Substitutions in a minibinder against a Pseudoalteromonas thioredoxin domain-containing protein

The target was a thioredoxin domain-containing protein from Pseudoalteromonas.

Target sequence: MTSSAAKAERLSSPPLAASQQQLSKLLNQYKGQVVLLDFWASWCSPCRRSFPWFIAMQSKYQQQGLKVIAVNIDVERSDADAFLTEFAVNFNIIYDPDAVIGKQYQLKGMPSSFLIDKEGIVRFQHTGFVADKLDLYESHIKELIAK

Starting minibinder sequence: SVVEYLEELFENAKSNSEVLDSTIEAYAKYIESDDEDEKEEIAELIEEKLEEAIEEVGNKNGKYRNILKFMLYLLEENLEEESVESLKDFLKDE

A model of the two together, with the target as the first chain:
Amino acid sequence: MTSSAAKAERLSSPPLAASQQQLSKLLNQYKGQVVLLDFWASWCSPCRRSFPWFIAMQSKYQQQGLKVIAVNIDVERSDADAFLTEFAVNFNIIYDPDAVIGKQYQLKGMPSSFLIDKEGIVRFQHTGFVADKLDLYESHIKELIAK
Amino acid sequence: SVVEYLEELFENAKSNSEVLDSTIEAYAKYIESDDEDEKEEIAELIEEKLEEAIEEVGNKNGKYRNILKFMLYLLEENLEEESVESLKDFLKDE
Repeated sequence: MTSSAAKAERLSSPPLAASQQQLSKLLNQYKGQVVLLDFWASWCSPCRRSFPWFIAMQSKYQQQGLKVIAVNIDVERSDADAFLTEFAVNFNIIYDPDAVIGKQYQLKGMPSSFLIDKEGIVRFQHTGFVADKLDLYESHIKELIAK
Repeated sequence: SVVEYLEELFENAKSNSEVLDSTIEAYAKYIESDDEDEKEEIAELIEEKLEEAIEEVGNKNGKYRNILKFMLYLLEENLEEESVESLKDFLKDE
């Protein structure tokens, strides 16, 4: 085993933030399953419309290998907590108050979601909440589950 | 010119929602432009107006302030055509 100092020297990049380590750990744990990764904030009104869909997808597909992870970018945890009282959330929440995960994924709008295959590779990205495209988004989930 | 049009648009924005609408229009003009000098002028104008709005609102409207900060993030890091479409949908919910 390498020491802490030797490991840091070999990496040549800044260490991951705690939120990034938490996400990386979950994604590694969920290898072999499809992950729907969602980014949201309490100030994002369309995110309120999208949350019931994510809850439904988790309920519908969890036994077939879908895991939803929702990353919150609110600076104040209390704002995120207030939003969450509106829903019976059935998936993991990661708090990213410094937006380090958000910057890592190069968000182009809110909400944003990423569909990650069983090998941990992002296959689809969806920006915004577009009700007319929900059937398409669900078909992408089914496609990746079936592989 | 496009910059003069946008300057007038921002000057005439009287409400928070009008500032947001003006910003989205300015983003669309930025993306449509093929002139790098014009794009730089548009980006500088948007940054100025967003920073002014953020300072003006202070702590009076946290939701609005956070939307402005997210718009500033998009301008600085990752503004693309789908960003404009996402923001248009966002404002329809307002």

All structures and outcomes here came from predictions of the interface, and none was checked by experiment.

1. F90A, in the binder's fifth helix, gave a large predicted gain over the starting design. Phe90 had rested against target Cys44 and Pro46. Ala90 instead touched target Trp43 and Cys44 and made a backbone-to-backbone hydrogen bond with Ser45. Binder Asn66 also gained hydrogen bonds to target Trp43 and the Ile73 backbone, binder Lys63 moved from target Trp43 to Asp79, and binder Asp93 lost its salt bridge to target Arg49. Removing the ring probably let the two backbones approach more closely. This mutant became the running best.

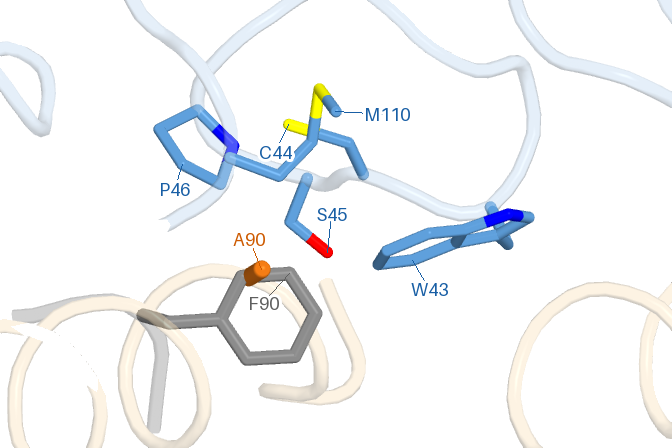
F90A with target Trp43, Cys44, Ser45, Pro46 and Met110, showing the old side chain in gray, the new one in orange and target residues in blue. Only one of the repeated predictions is pictured each time, with dashes for its possible hydrogen bonds; the text counts only contacts that most of the models share.

2. G62S, in the binder's fourth helix, outperformed the running best in silico. Glycine had only grazed target Glu76 and Asp79, whereas serine lay against Glu76 and hydrogen-bonded to Asp79. A small hydroxyl donor suits an acidic patch, and replacing glycine may also have steadied the helix. The substitution was kept alongside F90A.

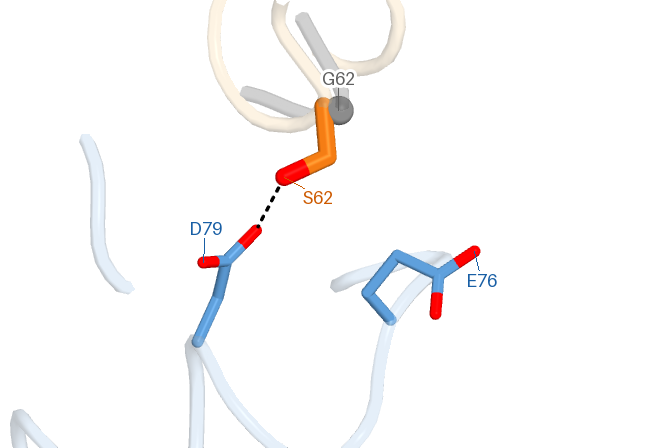
G62S beside target Glu76 and Asp79.

3. N78L, in the loop between the binder's fourth and fifth helices, produced a large predicted loss. Asn78 had contacted target Gln106 and Lys108, but the mutant could not be placed reliably on the target, so there were no new contacts to compare. Leucine may have suited those polar neighbours or the loop's shape poorly. Asn78 stayed.

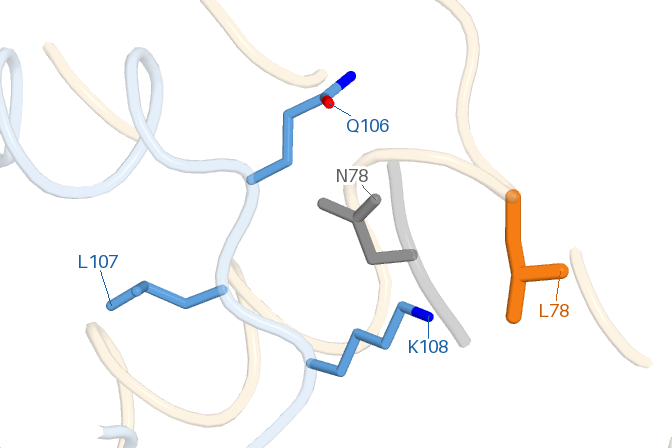
N78L overlaid on the earlier design's pose, with target Gln106, Leu107 and Lys108.

4. Y73F, in the fourth helix, made no real predicted difference. Tyr73 had touched target Lys103 and Leu107 and hydrogen-bonded to the Leu107 backbone. Phenylalanine lacked that bond but still touched both residues and also reached target Ala99 and Gly102. The extra packing may have offset the missing hydroxyl. The running best kept tyrosine.

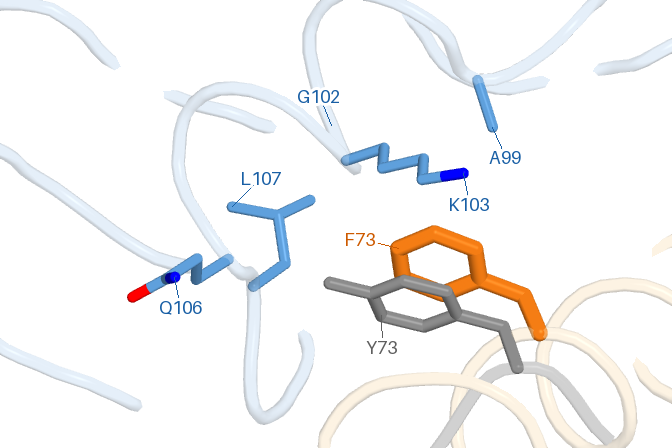
Y73F among target Ala99, Gly102, Lys103, Gln106 and Leu107.

5. S22A, in the binder's second helix, came out about level with the running best in silico. Neither serine nor alanine made a lasting contact with the target, which fitted the neutral result. The substitution was not carried forward.

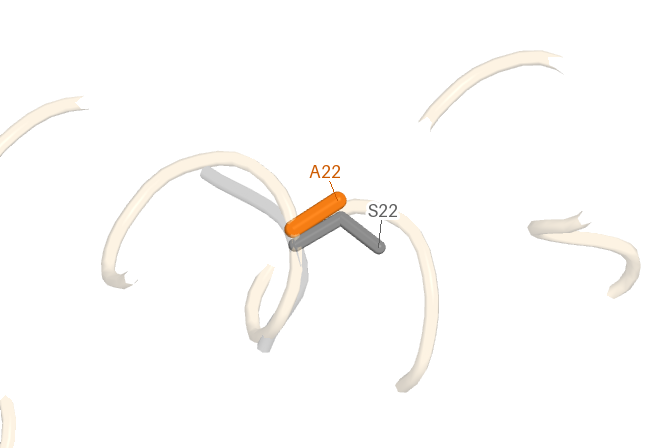
S22A, with no target residue near enough to be drawn.

6. S62R underperformed the running best in silico. Arginine kept the contact with target Glu76 and replaced serine's hydrogen bond to Asp79 with a salt bridge. However, binder Lys63 came away from target Asp79, and binder Asn66 lost its packing against target Trp43 and its bond to the Ile73 backbone. The charge was complementary, but the longer side chain apparently disturbed its neighbours. Ser62 was retained.

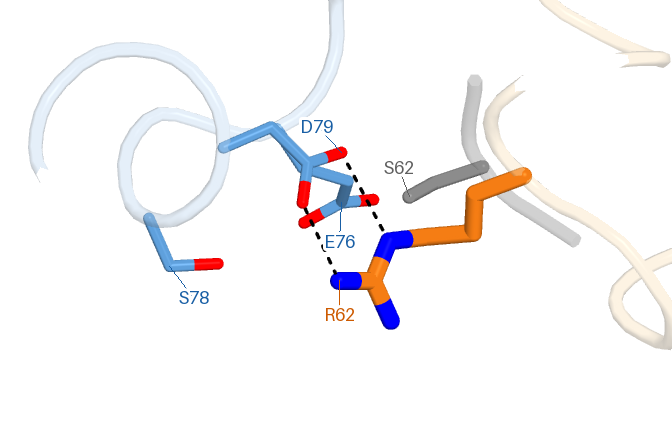
S62R near target Glu76, Ser78 and Asp79.

7. N66S, in the fourth helix, brought a predicted gain. Asn66 had touched target Trp43, Asp74 and Val75, with hydrogen bonds to Trp43 and the Ile73 backbone. Serine kept only the Trp43 bond and the Val75 contact. The contacts alone did not explain the improvement, although a shorter polar side chain may have fitted with less strain. N66S joined F90A and G62S in the running best.

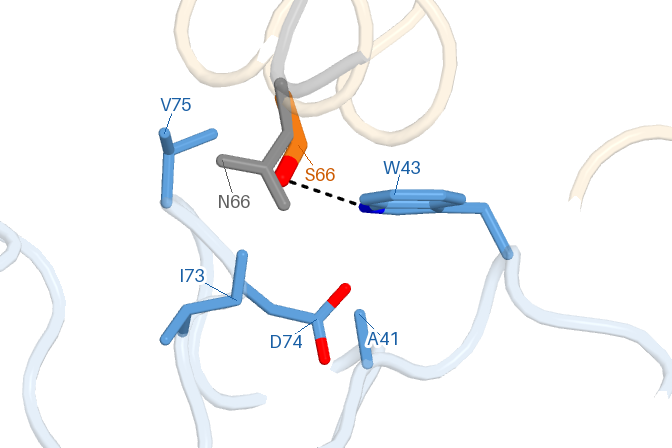
N66S with target Ala41, Trp43, Ile73, Asp74 and Val75.

8. With D89Q, in the fifth helix, the prediction was essentially unchanged. Aspartate had only brushed target Ser45 and Pro46, while glutamine settled against Pro46 and hydrogen-bonded to the backbone of target Phe129. These added contacts brought no evident advantage, and Asp89 remained.

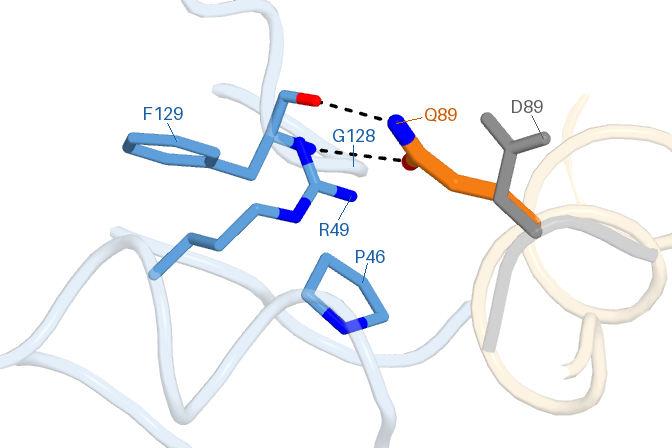
D89Q beside target Pro46, Arg49, Gly128 and Phe129.

9. F70A, in the fourth helix, led to a predicted loss. The phenyl ring had spanned target Trp43, Ile73, Gly109 and Met110, whereas alanine reached only Trp43. Binder Tyr73 also lost its hold on target Leu107, and the salt bridge from binder Glu77 to target Lys103 disappeared. A methyl group was probably too small to cover this largely hydrophobic surface, and Phe70 was kept.

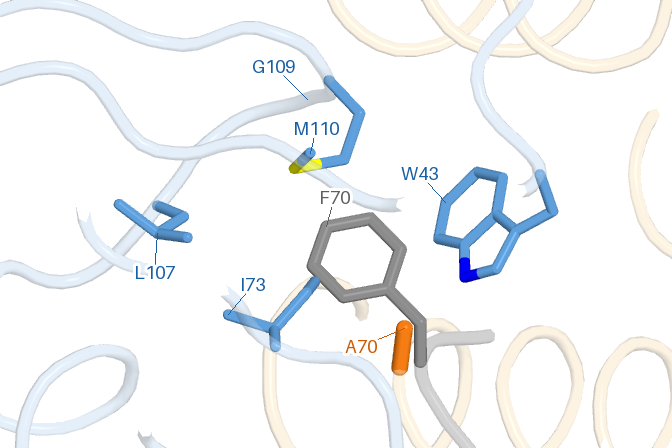
F70A with target Trp43, Ile73, Leu107, Gly109 and Met110.

10. K63R, also in the fourth helix, roughly matched the running best in silico. Lysine had touched target Asp79 while sitting near the similarly charged Arg48. Arginine lay against target Trp43 instead, and binder Ser66 switched its hydrogen bond from target Trp43 to the Val75 backbone. The exchanges seemed to cancel out, and Lys63 stayed.

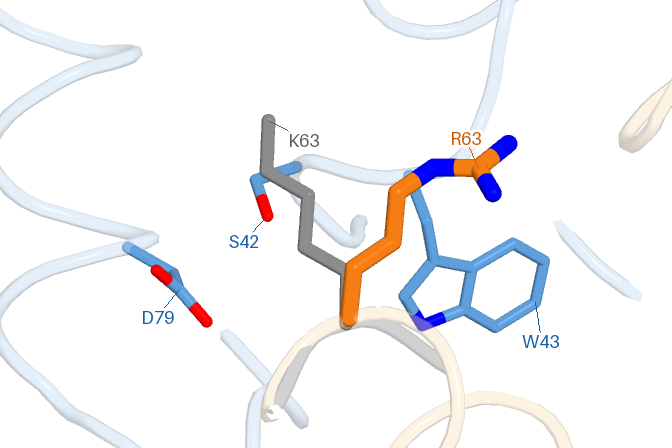
K63R near target Ser42, Trp43 and Asp79.

11. N78M underperformed by a wide margin in silico. Where asparagine had sat against target Gln106 and Lys108, the methionine mutant yielded no trustworthy bound arrangement. Both a branched and a flexible hydrophobic residue had now fared badly here, suggesting that the loop depended on asparagine's polarity or backbone preferences. The substitution was dropped.

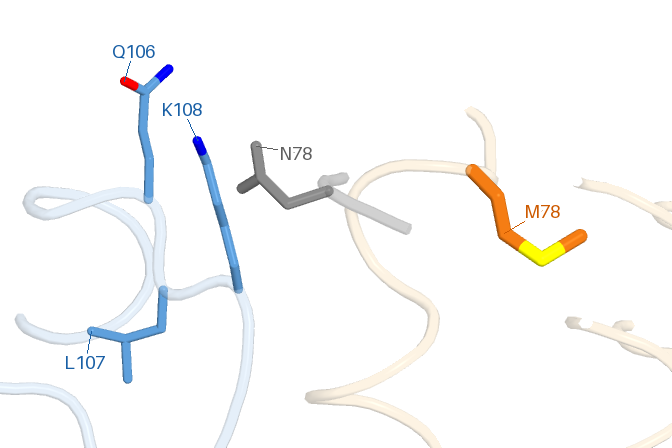
N78M superimposed on the earlier design's pose, with target Gln106, Leu107 and Lys108.

12. F70Q caused a large predicted loss. Phenylalanine had covered target Trp43, Ile73, Gly109 and Met110, but with glutamine the binder's position became too uncertain to assign contacts. Burying a polar amide on that surface would be costly, which might explain why it fared worse than alanine. Phe70 again remained.

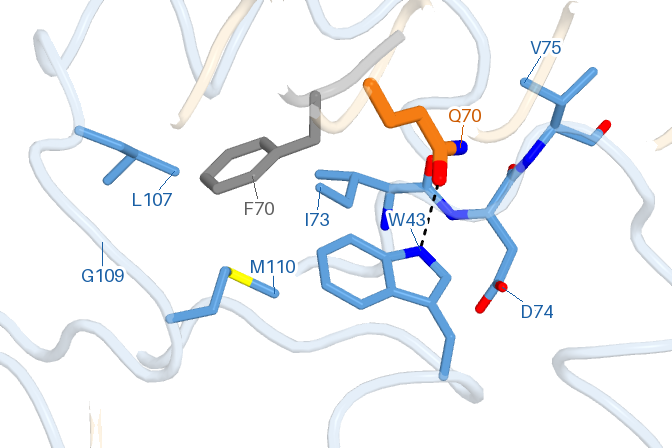
F70Q among target Trp43, Ile73, Asp74, Val75, Leu107, Gly109 and Met110.

13. S22A, now tried in a background containing N66S, was again neutral in silico. Binder position 22 had no persistent target contact with either side chain, and the running best kept serine.

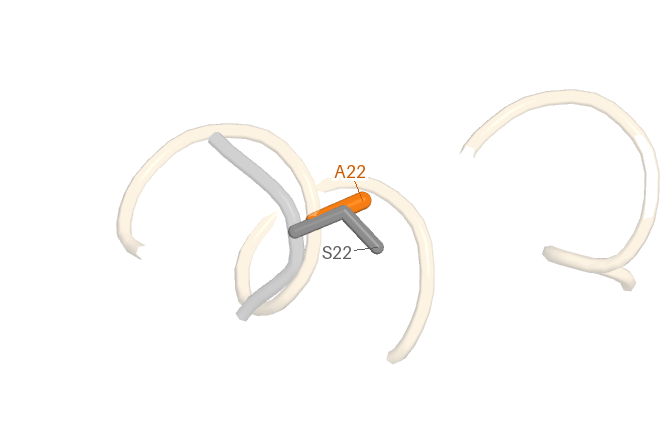
S22A in close-up, with no target residue within drawing range.

14. S83F, in the fifth helix, underperformed the running best in silico. Serine had hydrogen-bonded to the backbone of target Lys108, while phenylalanine merely leaned on that residue. Binder Leu74 and Asn78 both lost contact with target Lys108, and binder Glu77 lost its salt bridge to target Lys103. The ring probably crowded a site better suited to a small hydrogen-bonding group. Ser83 was retained.

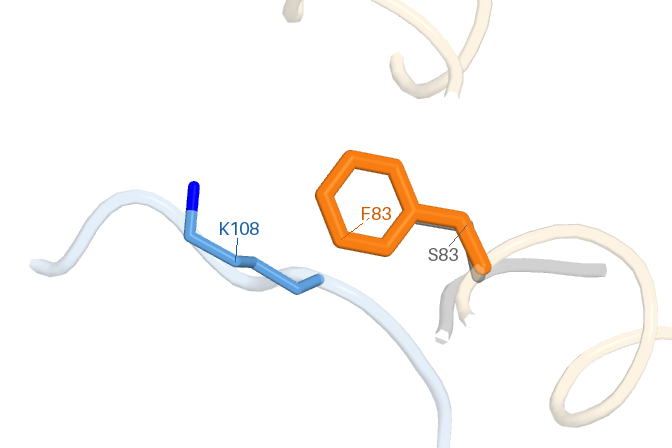
S83F next to target Lys108.

15. K29E, in the second helix, resulted in a large predicted loss. Neither side chain made steady contact with the target, yet the binder shifted position. Binder Tyr5, Glu8 and Arg65 picked up contacts with target Met110, Pro46 and Glu76, respectively, while binder Glu77 and Asn78 lost theirs with target Lys103 and Lys108. Direct contacts at position 29 could not explain this, though the charge reversal may have altered interactions within the binder. Lys29 stayed.

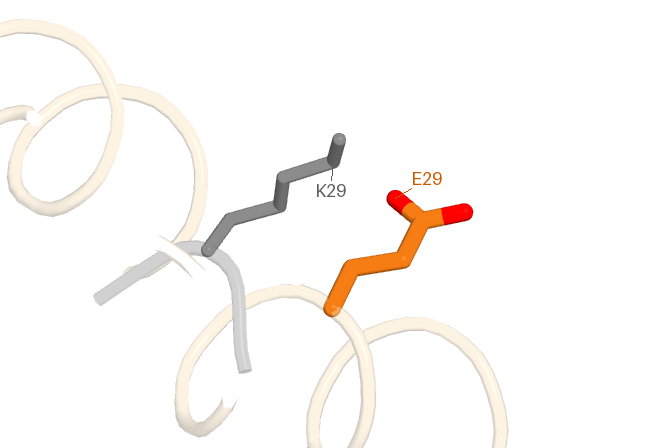
K29E, with no target residue close enough to appear.

The best design overall was mutant 7, which carried F90A, G62S and N66S. It far outperformed the starting design in silico, and its interface was predicted with confidence.

Final sequence: SVVEYLEELFENAKSNSEVLDSTIEAYAKYIESDDEDEKEEIAELIEEKLEEAIEEVGNKNSKYRSILKFMLYLLEENLEEESVESLKDALKDE

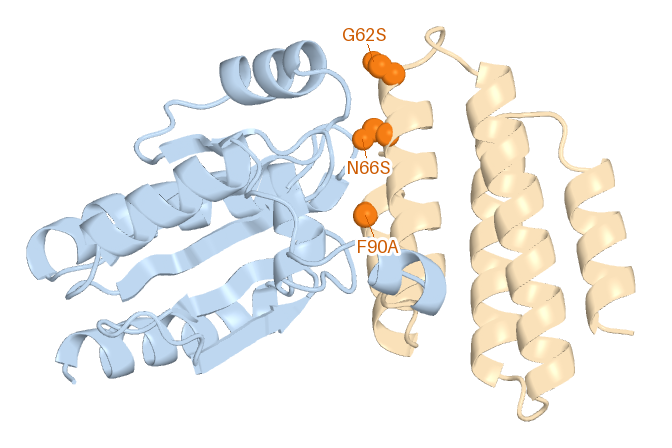
The whole final complex, with the target in pale blue, the binder in pale orange and the side chains from G62S, N66S and F90A as orange spheres.

The predictions favored a binder that met this target with its fourth and fifth helices and the loop between them. Binder position 70 needed a large hydrophobic side chain, with phenylalanine covering target Trp43, Ile73, Gly109 and Met110. At binder position 73, either tyrosine or phenylalanine served against target Lys103 and Leu107. Around these rings, small binder residues were preferred: Ala90 against the target backbone at Ser45, Ser62 at target Asp79, Ser66 at target Trp43, and Ser83 at the backbone of target Lys108. The binder's loop did best with Asn78.

The predictions argued against bulky side chains at binder positions 62, 83 and 90, a small or polar replacement at 70, hydrophobic residues at 78, and charge reversal at 29, even though that position lay outside the interface. An added salt bridge or hydrogen bond did not by itself ensure a predicted gain, so each substitution was best judged together with its effect on neighbouring contacts.